Mutating a nanobody against an N-acetylmuramoyl-L-alanine amidase

The target was an N-acetylmuramoyl-L-alanine amidase from Bacillota.

Target sequence: MLEPTITDYGLEFGYLEPRDVTDQIVIHHTGNPTDDDLSAEEIHESHKAQGWSGIGYHFVIRKDGTIERGRPMDTIGAHAYGENSHTIGIHVCGNFDIAEPTDAQIESCSVLVQWLALIYGLEINDATVVGHCDLMATACPGENLYRQLGKIRGKANWYEQNYNEDGEYIG

Starting nanobody, numbered sequentially along the chain: EVQLVESGGGLVQPGGSLTLSCAASGFTFSDYDMAWYRQAPGKKRELVAFIDYEGDTFYMDSVKGRFTISRDNAKNSVYLQMNSLRAEDTAVYYCAAEGHYRERSSWGQGTLVTVSS

Predicted structure:
Amino acid sequence: MLEPTITDYGLEFGYLEPRDVTDQIVIHHTGNPTDDDLSAEEIHESHKAQGWSGIGYHFVIRKDGTIERGRPMDTIGAHAYGENSHTIGIHVCGNFDIAEPTDAQIESCSVLVQWLALIYGLEINDATVVGHCDLMATACPGENLYRQLGKIRGKANWYEQNYNEDGEYIG
Amino acid sequence: EVQLVESGGGLVQPGGSLTLSCAASGFTFSDYDMAWYRQAPGKKRELVAFIDYEGDTFYMDSVKGRFTISRDNAKNSVYLQMNSLRAEDTAVYYCAAEGHYRERSSWGQGTLVTVSS
């Protein structure tokens, strides 16, 4: 597997529960009225201000493709009501009803998805790597990102095929 | 009903060429990403080539430079041109339409490609 470089701001959380099963990776966008590029720190402070333990997403992907750590990946998130106990949440910065995801965001999302899929023993397909709107009535992750999920899954499968378990290129 | 029908498979010698075709019906073809996958006996299904709804492509490294995916939205068809075939390309090849917001991913029944010296 190709391990992504993950920026970690050392975010501190209130009480968190372990997540015992992970069977889906859920793709989100910011969805603010503007096409914002928010850091994991900014989202963390916003979610704490709402009374949460901290950022509800496990990872944040910035407009330049930087992957930032959110909530510890083995804990229950707060990103998909009713689905948090079995899912990992990836936040892709932007409003993808009005803007396109960057090539860097697509690439980083693909690397992160293949890494998570290997860790949790998931086959990468449309049942395991989904948009928020596949689970409930919402516009998230925005049509422009949602239409890229096939490419993200395809590239994630390419990374899985071309890197061994020690992270060495074999293609 | 979504249908994907592959054709063009067969027996070919190493170094030979084949063109696979996939005819699609039952959905708005121009809105979907398309892909070719393959599966050899006893092996995992693997992605071979991908083409998105805008025509952007990417390939598994072992076929890059030898295989070309293309689409014809007017004919609701996707193609895989396979050149310089090798024994390790022997597999059942599947056409796939990648899932959209309202529809699940769909697969054809497959077409066998055998590369034998």

All structures and changes in binding described here were predicted by computation, not measured.

In trial 1, Asp31Leu + Tyr53Asn rendered the binder far less sticky toward the target in the prediction. The binder's Asp31, in CDR1, had made a backbone hydrogen bond to target Arg147, while Tyr53, in CDR2, lay against the same arginine. The variant could not be placed reliably. Losing an aromatic face beside arginine may have hurt, but neither mutation was isolated. The starting design remained the current lead.

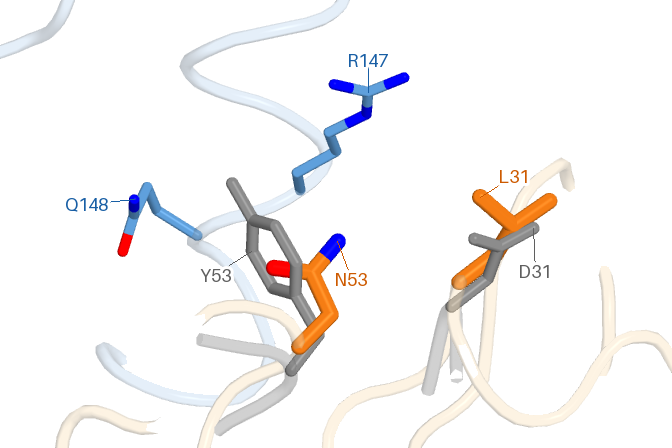
Asp31Leu + Tyr53Asn near target Arg147 and Gln148, with old side chains gray, new ones orange and target residues blue. These views use one predicted model apiece and draw its polar contacts as dashes; only those that persist from model to model count as bonds in the text.

In trial 2, predicted affinity following Asp33Gln fell far below that of the current lead. This CDR1 aspartate had only grazed target Arg147, Gly150 and Lys151, and the variant had no dependable binding mode. A short, acidic side chain probably suited this basic, helical surface better than a longer, neutral one.

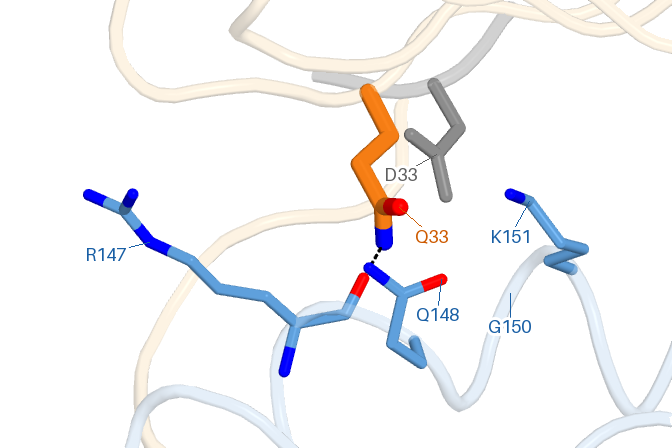
Asp33Gln with target Arg147, Gln148, Gly150 and Lys151.

Relative to the current lead, Phe58Gln in trial 3 made the nanobody a far poorer predicted binder. The CDR2 phenylalanine had rested on target Gly154 and Lys155. Glycine leaves a helix backbone exposed, offering a flat patch that a ring can cover. Polar glutamine was presumably a poor substitute, although its placement was uncertain.

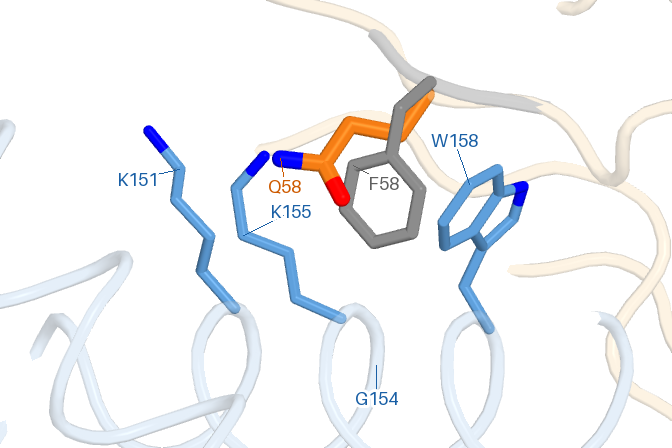
Phe58Gln laid onto the earlier design's pose, with target Lys151, Gly154, Lys155 and Trp158.

In trial 4, Phe58Leu left the modelled binder less sticky than the current lead. No trustworthy arrangement emerged to replace the ring's contacts with target Gly154 and Lys155. Leucine cost less than glutamine had, suggesting that hydrophobicity supplied part of what this position needed and aromatic shape supplied more.

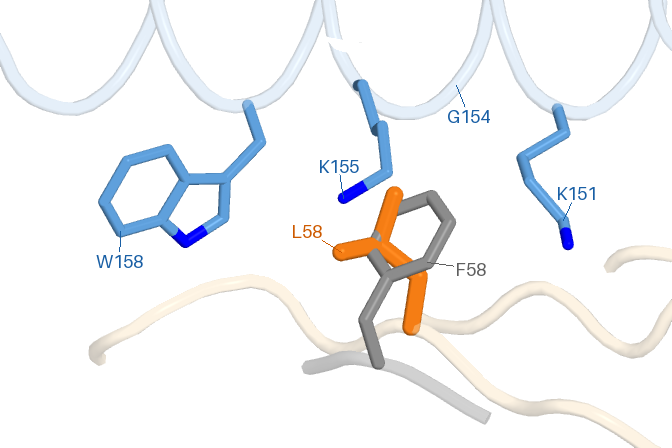
Phe58Leu with target Lys151, Gly154, Lys155 and Trp158.

In trial 5, computed affinity following Arg104Tyr decreased from that of the current lead. Arg104, in CDR3, had just brushed Asp126 and Ala127 in a target loop. The tyrosine variant's position was unresolved, but removing a positive charge near Asp126 may have weakened an attraction that did not require close packing.

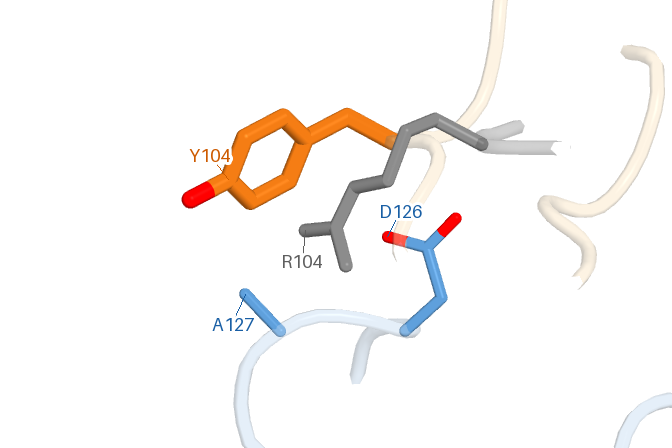
Arg104Tyr with target Asp126 and Ala127.

Compared with the current lead, Glu98Ser + Gly99Lys in trial 6 gave a much poorer predicted binder. In CDR3, Glu98 had lightly touched target Gly150 and Arg153, and Gly99 had skirted Asp126 and Arg153. The variant found no reliable fit. Removing an acid and adding a base near Arg153 could have been unfavorable, as could losing glycine's flexibility, but these effects were not separated.

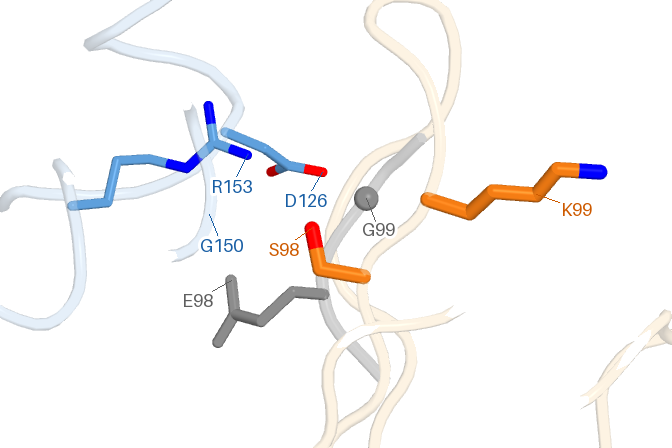
Glu98Ser + Gly99Lys laid onto the earlier design's pose, with target Asp126, Gly150 and Arg153.

In trial 7, Asp56Ser + His100Gly was predicted to make the binder less sticky than the current lead. Asp56, in CDR2, had formed a salt bridge with target Lys151, while His100, in CDR3, both leaned on and hydrogen-bonded to target Arg147. The new contacts were uncertain. Either the missing charge or the missing ring could have caused the decline.

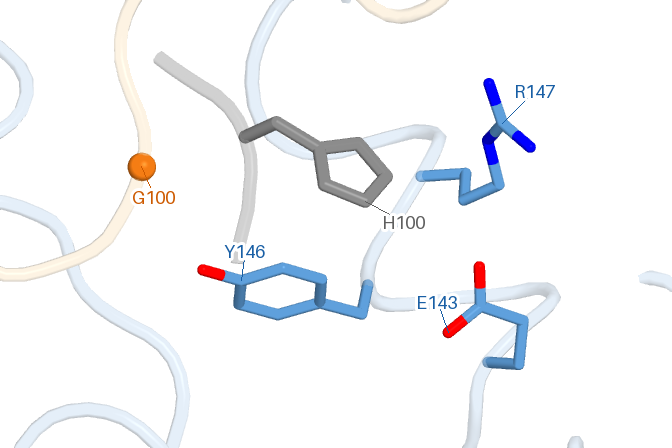
The His100Gly mutation with target Glu143, Tyr146 and Arg147.

In trial 8, expected affinity following His100Asp dropped sharply from that of the current lead, and no convincing complex emerged. An acid might seem a natural partner for target Arg147, but aspartate lacked the ring that had lain against it. Since the glycine-containing variant had suffered less, the charge itself may have added a penalty, perhaps through nearby target Glu143.

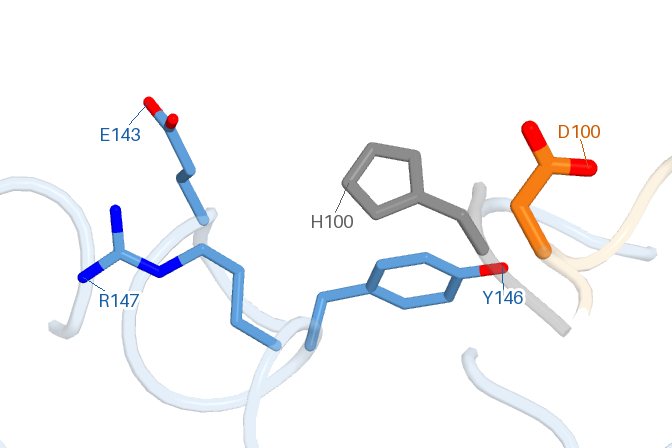
His100Asp with target Glu143, Tyr146 and Arg147.

Relative to the current lead, Ser105Arg in trial 9 produced a poorer binder in the prediction. This CDR3 serine had hydrogen-bonded to target Asp126 through both backbone and side chain. The variant could not be positioned with confidence. Arginine offered a complementary charge, but was probably too long to preserve that close geometry.

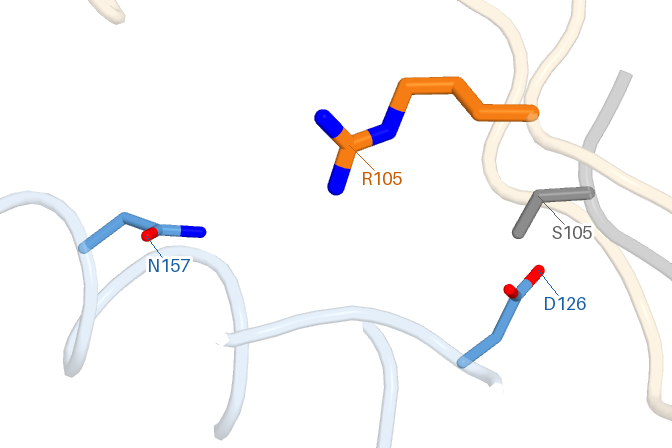
Ser105Arg with target Asp126 and Asn157.

In trial 10, Asp31Arg rendered the modelled binder far less sticky than the current lead. The backbone hydrogen bond from position 31 to target Arg147 could in principle have survived, but no dependable structure showed whether it did. Repulsion between the arginines was plausible, and both trials that removed Asp31 were consistent with a preference for a small acid.

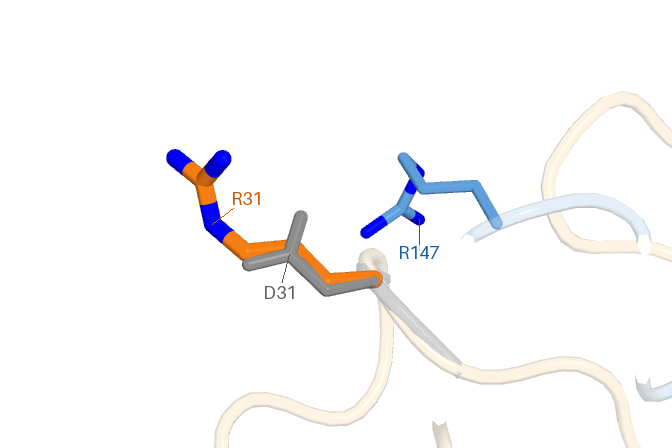
Asp31Arg laid onto the earlier design's pose, with target Arg147.

In trial 11, predicted affinity following Glu98Asp increased over that of the current lead. Where glutamate had only skimmed target Gly150 and Arg153, the shorter aspartate formed a salt bridge with Arg153, apparently outweighing its closeness to the like charge of target Asp126.

Elsewhere, the binder's Asp33 settled against target Gly150 and hydrogen-bonded to the backbone of Lys151, and framework Leu47 shifted from target Gly154 to Trp158. The binder's Asp31 lost its bond to Arg147, and its Glu46 lost contact with Gln161, so the gain may have reflected a wider adjustment. This variant became the current lead.

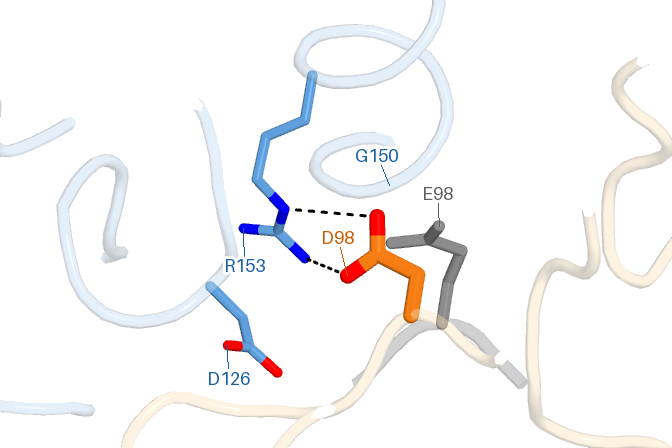
Glu98Asp with target Asp126, Gly150 and Arg153.

Against the current lead, Arg102Ile in trial 12 made a poorer predicted binder. The CDR3 arginine had donated a hydrogen bond to the backbone of target Asp134. Isoleucine, whose side chain has no donor, merely grazed target Asp126, and the binder's Leu47 also came away from Trp158. Both losses may have contributed, and the mutation was dropped.

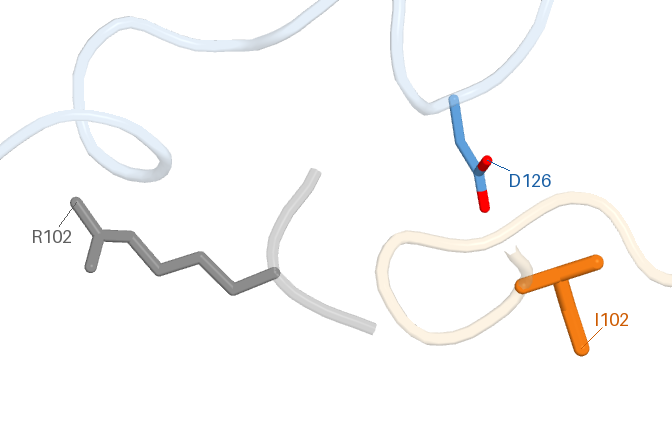
Arg102Ile with target Asp126, the old binder laid onto the new pose.

In trial 13, Tyr101Arg + Glu103Val rendered the binder stickier than the current lead in the computation. Tyr101, in CDR3, had been lying against target Ala127, Val130 and Asp134. Arg101 instead formed a salt bridge with target Glu143, rested against Tyr146 and made a backbone hydrogen bond to it. Binder position 103 stayed marginally in touch with target Asp126, while Asp33 lost its packing against Gly150.

Arginine's reach and charge offered a likely explanation, but removing an acid near Asp126 might also have helped. Both mutations were carried forward with Glu98Asp.

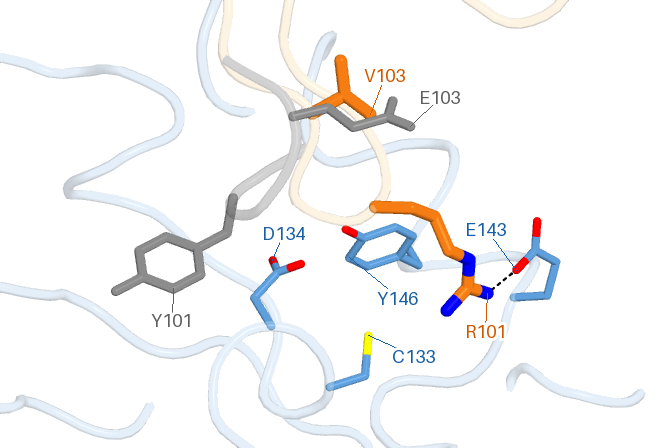
Tyr101Arg + Glu103Val with target Cys133, Asp134, Glu143 and Tyr146, the old binder laid onto the new pose.

In trial 14, predicted affinity following Tyr32His rose far above that of the current lead. Neither residue at this CDR1 position kept up any contact with the target, so direct contacts did not explain the gain. The neighboring Asp33 regained its packing against target Gly150, hinting at an effect on loop shape. The mutation joined the current lead.

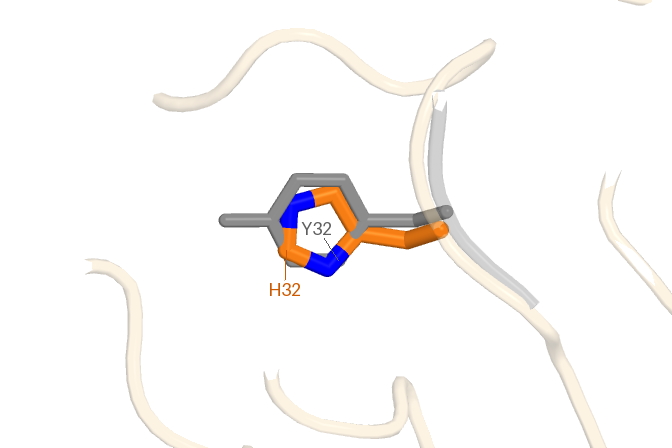
Tyr32His, with no target residue close enough to be drawn.

Relative to the current lead, Asp33Ile in trial 15 made a far poorer predicted binder. Aspartate had fitted against target Gly150 and hydrogen-bonded to the backbone of Lys151, whereas the variant could not be placed reliably and was discarded. Together with Asp33Gln, this suggested a need for a compact acid that neither a polar nor a hydrophobic substitute met.

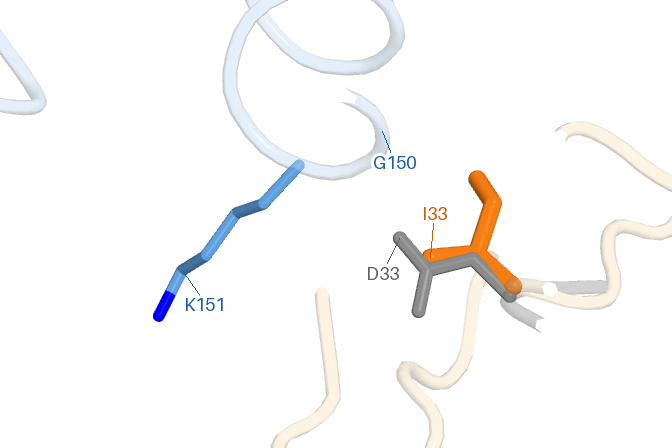
Asp33Ile with target Gly150 and Lys151.

The best design overall carried Tyr32His + Glu98Asp + Tyr101Arg + Glu103Val. It was predicted to bind far better than the starting nanobody, with a confidently modelled interface.

Final sequence: EVQLVESGGGLVQPGGSLTLSCAASGFTFSDHDMAWYRQAPGKKRELVAFIDYEGDTFYMDSVKGRFTISRDNAKNSVYLQMNSLRAEDTAVYYCAADGHRRVRSSWGQGTLVTVSS

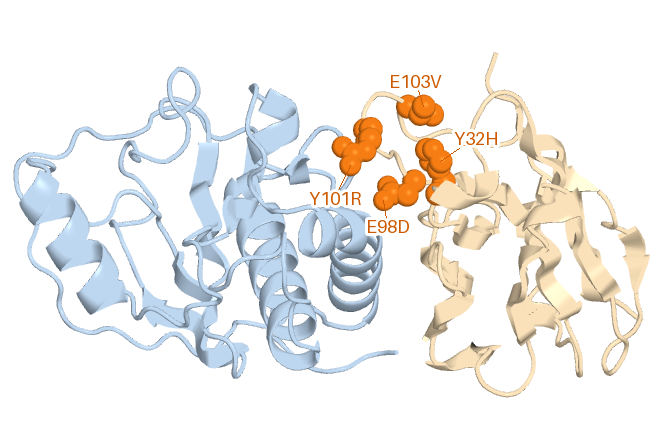
The whole final complex, with the target pale blue, the binder pale orange and side chains that differ from the start as orange spheres.

The predictions favored short acids facing the target's basic helical surface: binder Asp33 against Gly150 and Lys151, Asp52 and Asp56 paired with Lys151, Asp98 paired with Arg153, and Asp31, whose backbone bond to Arg147 was present again in the final design. They also favored rings covering that surface, with binder Phe50 and Phe58 over its glycines and lysines, and Tyr53 and His100 against Arg147. The binder's Leu47, Tyr59 and Asp61, never varied, extended the interface to target Trp158, Gln161 and Tyr169.

Toward the target's acids, the predictions favored hydrogen-bond donors from CDR3: Arg101, introduced alongside Val103, at Glu143, and Arg104 and the small Ser105 at Asp126. They also preferred arginine at binder position 102 and, away from direct contact, histidine at 32. They disfavored replacing Asp33, removing the rings at 58 and 100, and putting arginine at 31 or 105. A complementary charge appeared to help only where the side chain also fitted.